# Swapping residues in a nanobody against phosphopantetheine adenylyltransferase

The target was phosphopantetheine adenylyltransferase from Francisella tularensis subsp. novicida.

Target sequence: MNKIAIYPGTFDPITNGHVDLVERALNIFDEIVVAVSTAYGKNTLFDIRIREQMIKEVFKDNQRVKVVSFQGLLVDTAVKHNACAIVRGLRAVSDFDYEFQMSSMNNKLNSDIQTIFLTPSEKFSCISSTLVRAVAIHNYKRVDEFVPECVFREIKLKYSKE

Starting nanobody, numbered sequentially along the chain: QVQLQESGGGLVQAGESLRLSCAASGGTLSDYQNGWFRQAPGKEREFVASIEGLLNSTYAMDFVKGRFTISRDNSKNTLYLQMNSLKPEDTAVYYCAALQEEPGDILPSGLVYWGQGTQVTVSS

Computed backbone of the complex, before any changes:
Amino acid sequence: MNKIAIYPGTFDPITNGHVDLVERALNIFDEIVVAVSTAYGKNTLFDIRIREQMIKEVFKDNQRVKVVSFQGLLVDTAVKHNACAIVRGLRAVSDFDYEFQMSSMNNKLNSDIQTIFLTPSEKFSCISSTLVRAVAIHNYKRVDEFVPECVFREIKLKYSKE
Amino acid sequence: QVQLQESGGGLVQAGESLRLSCAASGGTLSDYQNGWFRQAPGKEREFVASIEGLLNSTYAMDFVKGRFTISRDNSKNTLYLQMNSLKPEDTAVYYCAALQEEPGDILPSGLVYWGQGTQVTVSS
Repeated sequence: MNKIAIYPGTFDPITNGHVDLVERALNIFDEIVVAVSTAYGKNTLFDIRIREQMIKEVFKDNQRVKVVSFQGLLVDTAVKHNACAIVRGLRAVSDFDYEFQMSSMNNKLNSDIQTIFLTPSEKFSCISSTLVRAVAIHNYKRVDEFVPECVFREIKLKYSKE
Repeated sequence: QVQLQESGGGLVQAGESLRLSCAASGGTLSDYQNGWFRQAPGKEREFVASIEGLLNSTYAMDFVKGRFTISRDNSKNTLYLQMNSLKPEDTAVYYCAALQEEPGDILPSGLVYWGQGTQVTVSS
């Protein structure tokens, strides 16, 4: 049976930490669906089209990764794409309460879908979208080592014109 | 909400050491990713080093790697930056930061809580 997991997030932007998590999840699952939240009504650094575009470019050579956007309930998107599990990263103690609550809610909405948590690998444990955005606002050139090449190009375009 | 107060800055000679402290109140540092930034006169604020709250993994930018060490004492709720082999280029205001992670990376909350800064001046 083909095991498909869904990896939801805002990805604003996708970082080398997110890429690492997808690659590690592919050691467990046959396919990963990266599900980009539209983040409707929220201020994002990049709009949904650009965020989705960057992720597609990152994984363009990996046929085991599918990239979609979503706006409604995550479990409905998971069913639509035949995912048996939700994959989430867990980086901080403060994340646990939220992630546990969301995992419980999603399981209540559809009991056939489990949430699996992965911790970051040591190399990428200090990389987050929040850190990338904080560094980019002040000195975008310093984010190069935290993000994929195509993401760095988009950050450069946004901040070098200002 | 967490509040941050830096201390330990001052005037030193090149090659000397300083240890910066950042005391936190109104929140627990280990609940956040913590970092040090610096801003030299006329320049943009730049990232220096960070420590991950869950596993205490550390990262330092290449321009300070091997000279600066970030650490945290959870019993004192205090973040540190040990600065060795200081150079005139290290002259800056140093800021402590607590980065509020997006819960599950689904909701962009991306808040950074800043301290007020402490001056480090390195004379040749």

All structures and binding changes here came from computed predictions, and none was measured.

## 1. L99H/Q100H

In the nanobody's CDR3, L99 rested against target T130 and L131, while Q100 only grazed T130. Honestly, the L99H/Q100H mutant looked like a step backward in predicted binding. The model could not place it confidently on the target, so there were no new contacts to read, and this variant alone could not separate the two swaps.

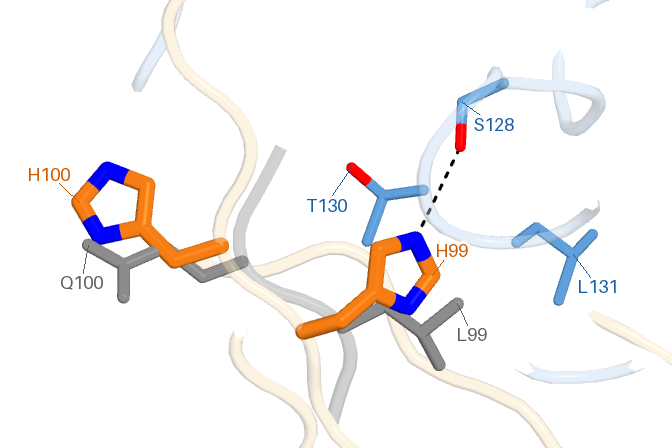
L99H/Q100H near target S128, T130 and L131, with old side chains in gray, new ones in orange and target residues in blue. Dashes in these pictures mark polar contacts in a single prediction; only those that persist from model to model count as bonds in the text.

## 2. S50Y

The nanobody's S50, in CDR2, sat just within reach of target C126 and L131. If I had to sum up the prediction for S50Y in a word, it'd be worse. No reliable arrangement of the complex emerged. My guess was that a tyrosine ring needed more room than this spot offered.

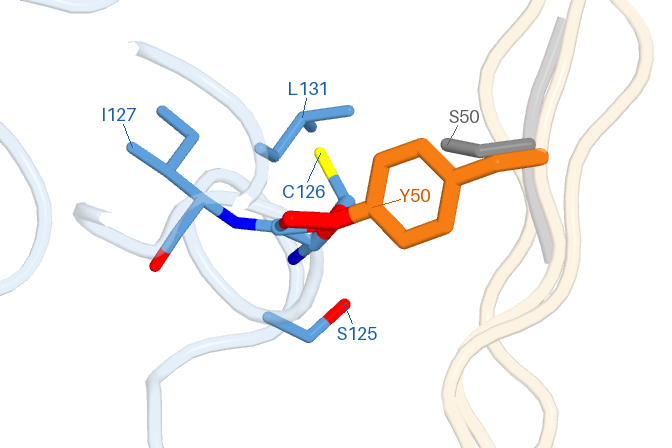
S50Y beside target S125, C126, I127 and L131.

## 3. Y59F/D105E

CDR2's Y59 lay against target C126 and F146 and hydrogen-bonded to E145, while CDR3's D105 bonded through its backbone to target T10. The Y59F/D105E variant was predicted to bind less tightly than the incumbent, still the starting design. Its placement was uncertain. Phenylalanine lacks the hydroxyl needed for the bond to E145, a plausible cost, but either swap could have been responsible.

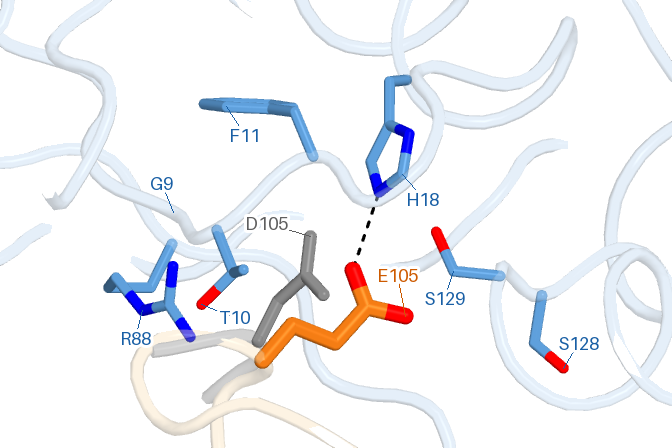
D105E with target residues including T10, H18 and R88.

## 4. D31Y/Y59W

D31, in CDR1, made a backbone hydrogen bond to target S94, and the nanobody's Y59 touched target C126, E145 and F146. In the model, the D31Y/Y59W change seemed to hurt. There was no trustworthy complex to inspect. Tryptophan might have fitted the tyrosine site poorly, though D31Y could also have contributed.

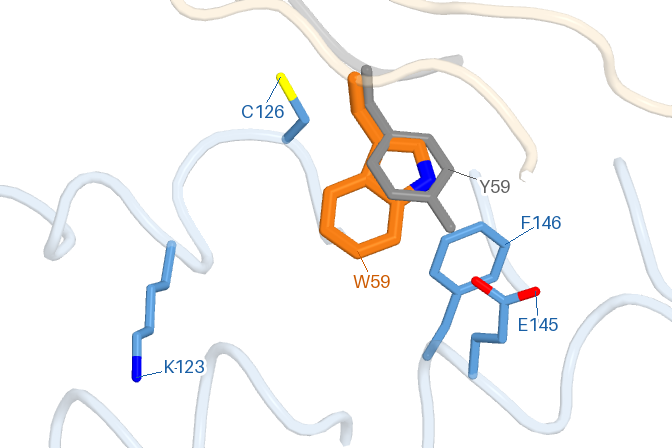
Y59W among target K123, C126, E145 and F146.

## 5. Y59E

This variant changed only the nanobody's Y59, with its ring against target C126 and F146 and its bond to E145. Honestly, the Y59E mutant looked like a setback in the prediction. The model again failed to settle on a binding geometry. Glutamate removed the aromatic surface and would have put a negative charge near target E145, both likely penalties.

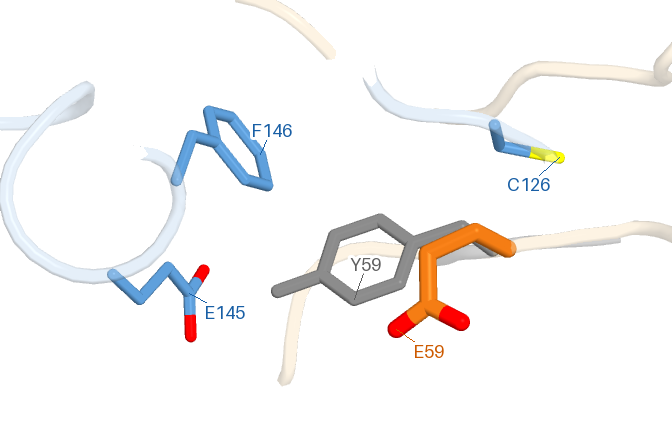
Y59E next to target C126, E145 and F146.

## 6. L54Y

CDR2's L54 nestled against target R91 and A92. In a word, the computed verdict on L54Y was worse. Without a dependable structure, I could only suspect that the longer, rigid ring fitted this target loop less well than leucine.

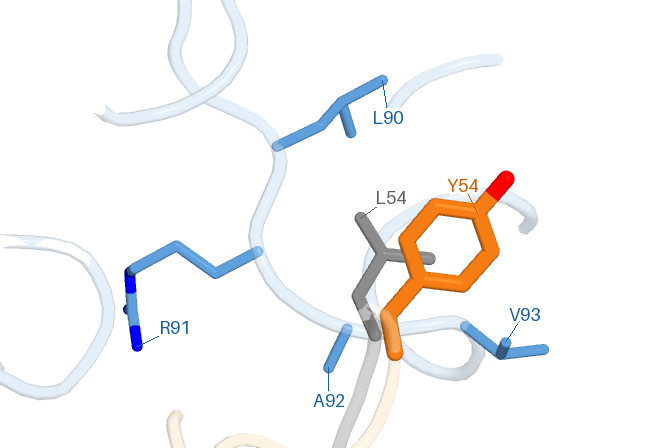
L54Y alongside target L90, R91, A92 and V93.

## 7. L99H

Here the nanobody's L99, which leaned on target T130 and L131, was swapped without its neighbor. The modelled complex with L99H held together less tightly than the incumbent's. Its geometry was unresolved, but the result showed that L99H could do damage without Q100H. A polar imidazole was probably a poor substitute for leucine beside the greasy side chain of target L131.

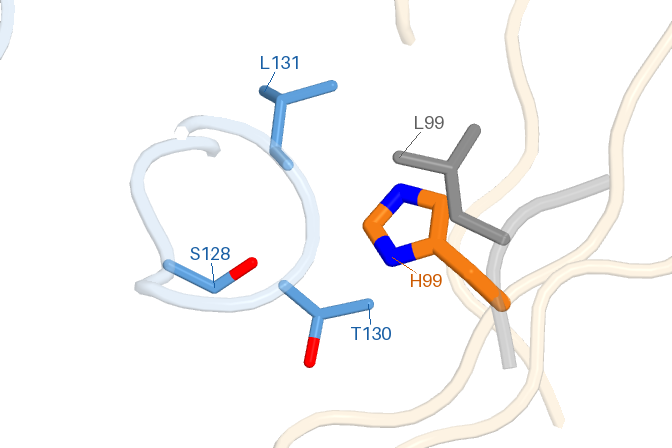
L99H near target S128, T130 and L131.

## 8. E101Q/E102Y

In CDR3, E101 formed a salt bridge with target R91 and a hydrogen bond with S128, whereas the nanobody's E102 had no lasting contact. The E101Q/E102Y change seemed to do next to nothing for predicted binding, so the starting design stayed.

The new Q101 hydrogen-bonded to target S128 and T130, and Y102 found no steady partner. The salt bridge therefore looked dispensable, perhaps because the added hydrogen bond made up for it.

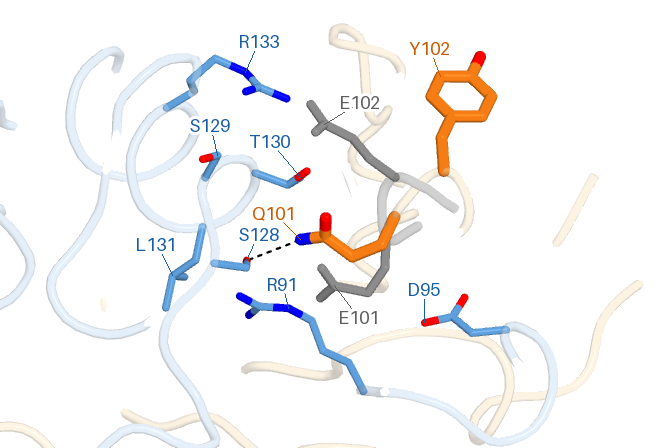
E101Q/E102Y with target residues including R91, S128 and T130.

## 9. S57Y/P108G

CDR2's S57 hydrogen-bonded to target S125, and CDR3's P108 sat against target T10 and K42. The S57Y/P108G variant was predicted to bind more tightly than the incumbent and replaced it.

Y57 now lay across target E122 and S125, while G108 made a backbone hydrogen bond to target T10. Elsewhere, the nanobody's E52 gained contact with target C126, and its I106 met target P8 and bonded through its backbone to S37. Tyrosine probably offered a broader surface, while trading proline for glycine may have let CDR3 settle differently. Neither swap was tried alone, so the credit belonged to the pair.

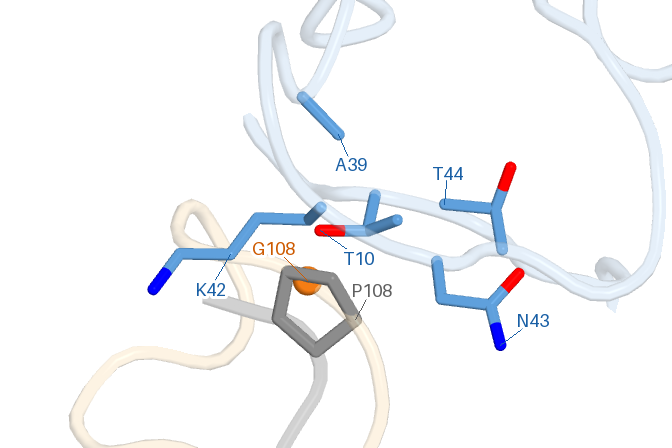
P108G near target T10, A39, K42, N43 and T44.

## 10. S50T

With S57Y/P108G in place, the nanobody's S50 still only brushed target C126 and L131. If I had to sum up the prediction for S50T, it'd be much better, and this became the incumbent.

T50 pressed against target C126, and farther away the nanobody's S109 gained a hydrogen bond to target D12. Threonine adds just a methyl group to serine. Taken with the S50Y result, that suggested a small gap with space for a methyl but not for a ring.

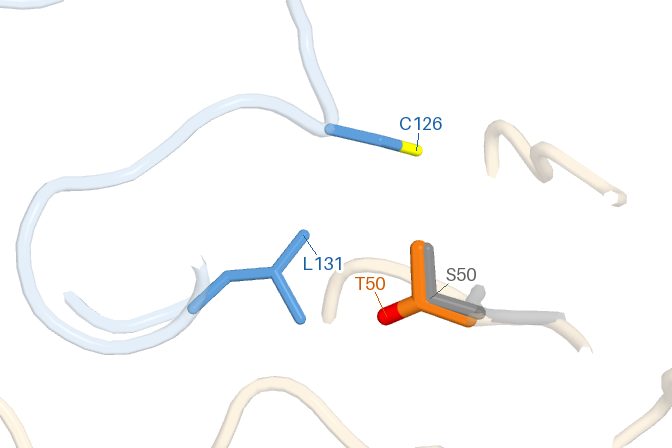
S50T beside target C126 and L131.

## 11. D105Y/L111Q

In the incumbent's CDR3, D105 held target T10 through backbone hydrogen bonds and also bonded to target H18, while L111 skimmed target T130. Honestly, the D105Y/L111Q mutant looked like a wash in the prediction, and it was not kept.

Y105 touched target P8, G9, F70, L74, R88 and M102, hydrogen-bonded to N106 and made a backbone bond to S37. Q111 remained marginal, and the nanobody's E101 gained contact with target R91. However, the nanobody's P103 lost target Y98, and its I106 lost both target P8 and the bond to T10. The ring apparently found a largely hydrophobic pocket at the expense of the loop's existing hold.

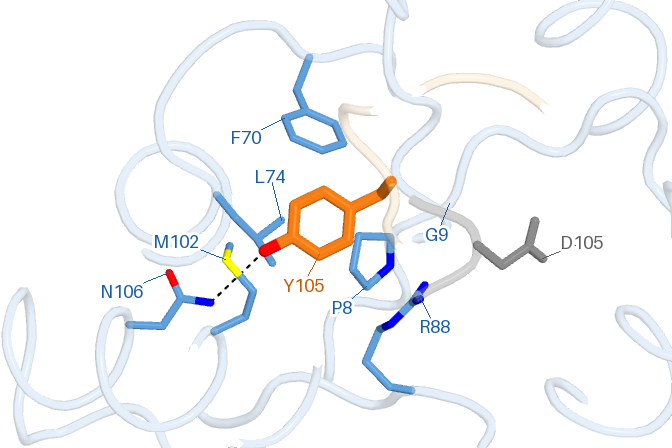
D105Y, with the old binder overlaid on the new pose, among target P8, G9, F70, L74, R88, M102 and N106.

## 12. T50S/D105E

The nanobody's T50 sat against target C126, and its D105 bonded to target T10 and H18. The T50S/D105E variant was expected to bind far less tightly than the incumbent and was dropped.

S50 went back to merely grazing target C126 and L131, whereas E105 retained the aspartate's bonds. Since S50T alone had brought a large gain, undoing it was the likeliest cause, although a cost from D105E could not be excluded.

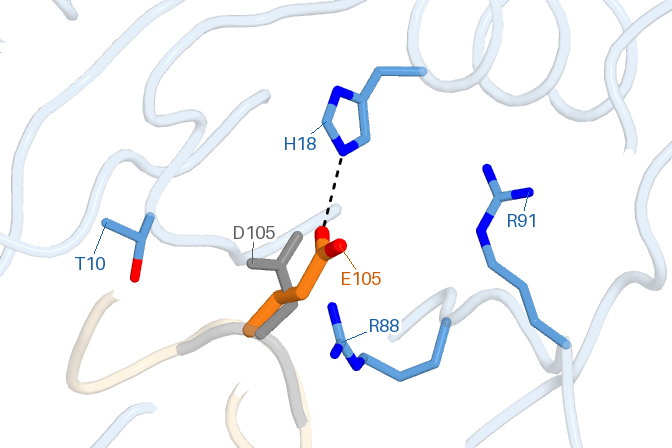
D105E near target T10, H18, R88 and R91.

## 13. E52Q/L54D

In CDR2, E52 contacted target C126, and L54 contacted target R91 and A92. The E52Q/L54D change seemed to leave computed binding about where it was, so the incumbent stood.

Q52 kept the contact with C126, while D54 lay against target V93 and hydrogen-bonded to its backbone. In CDR3, E101 gained packing against target T130, but I106, L107 and S109 lost their respective contacts with target P8, Y98 and D12. Gains and losses may have cancelled. Unlike tyrosine, a compact polar residue appeared tolerable at position 54, at least alongside E52Q.

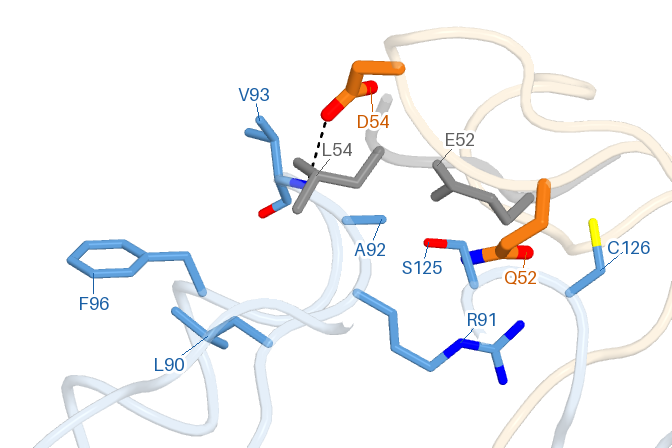
E52Q/L54D with target residues including R91, A92, V93 and C126.

## 14. G110S

CDR3's G110 made only glancing contact with target T130 and R133. Honestly, the G110S mutant looked like a step backward in modelled binding, and it was left behind.

S110 did rest on target T130 and hydrogen-bond to R133. Meanwhile, the nanobody's D105 lost its backbone-to-backbone bond with target T10, its I106 left target P8, and its F37 left target A134. Glycine may have allowed a loop shape that serine disturbed, so a local gain cost contacts elsewhere.

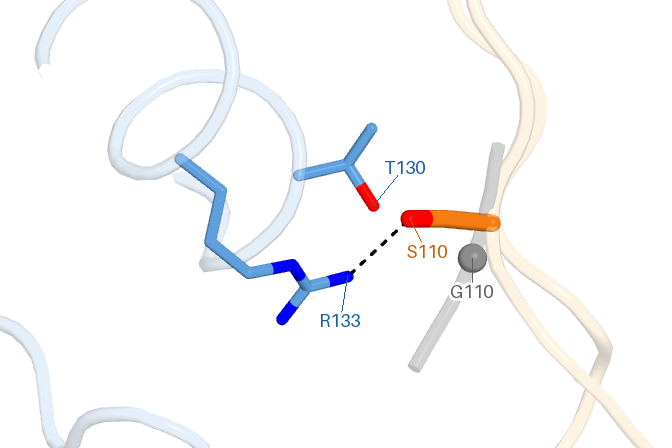
G110S beside target T130 and R133.

## 15. E101L

In the incumbent, CDR3's E101 hydrogen-bonded to target S128 and T130, without its original salt bridge. My one-word summary of the prediction for E101L would be better, and the swap was kept.

L101 lay against target R91. The nanobody's L54 gained contact with target L90, and its G104 gained a backbone bond to target E99, though its I106 lost contact with target R88 and the bond to T10. Leucine probably suited the hydrocarbon stretch of the arginine and avoided the cost of partly burying a charge. That fitted the neutral E101Q/E102Y result, where the charge had also seemed unnecessary.

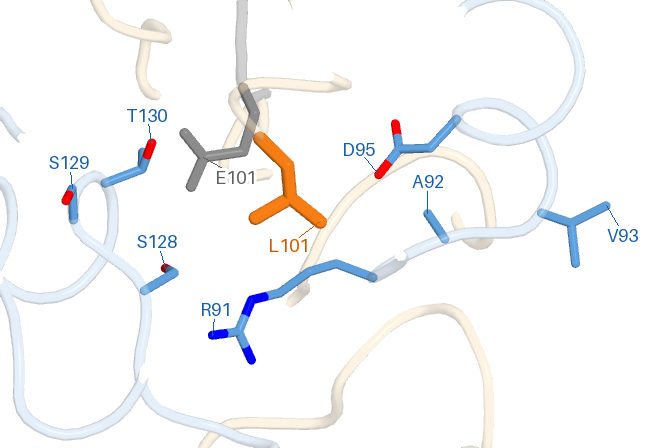
E101L with target residues including R91, S128 and T130.

## The resulting design and what the target favored

The best design carried S50T/S57Y/E101L/P108G. It was predicted to bind far better than the start, with a confidently modelled interface.

Final sequence: QVQLQESGGGLVQAGESLRLSCAASGGTLSDYQNGWFRQAPGKEREFVATIEGLLNYTYAMDFVKGRFTISRDNSKNTLYLQMNSLKPEDTAVYYCAALQLEPGDILGSGLVYWGQGTQVTVSS

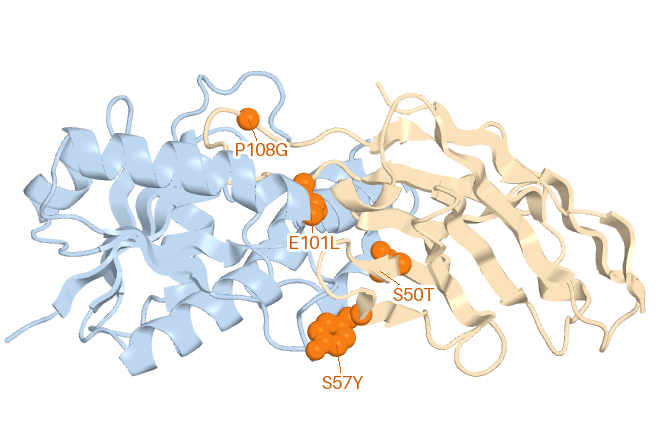
The whole final complex, with the target in pale blue, the nanobody in pale orange and the side chains changed from the start as orange spheres.

The predictions favored close packing around target S125 and C126. The clearest lesson was a small, branched threonine at nanobody position 50. Nearby, the nanobody's Q33 supplied hydrogen bonds to target C126 and S128, and its Y59 offered both a ring for target F146 and a hydroxyl for E145. Tyrosine at 57 was favored together with glycine at 108.

Leucines served well at nanobody position 99, against target T130 and L131, and at 54 and 101, around target R91. The framework, never varied, contributed F37 and F47 against target V135, R45 and W114 against target H138, and a salt bridge from E46 to target R142. CDR3 relied heavily on backbone hydrogen bonds, including those from glycines 104, 108 and 110.

On the nanobody, the predictions argued against tyrosine at 50 or 54, histidine at 99 and serine at 110, and every variant that replaced Y59 fared worse. They also gave no reward for the new contacts at 105 or 110, which came with losses elsewhere in CDR3.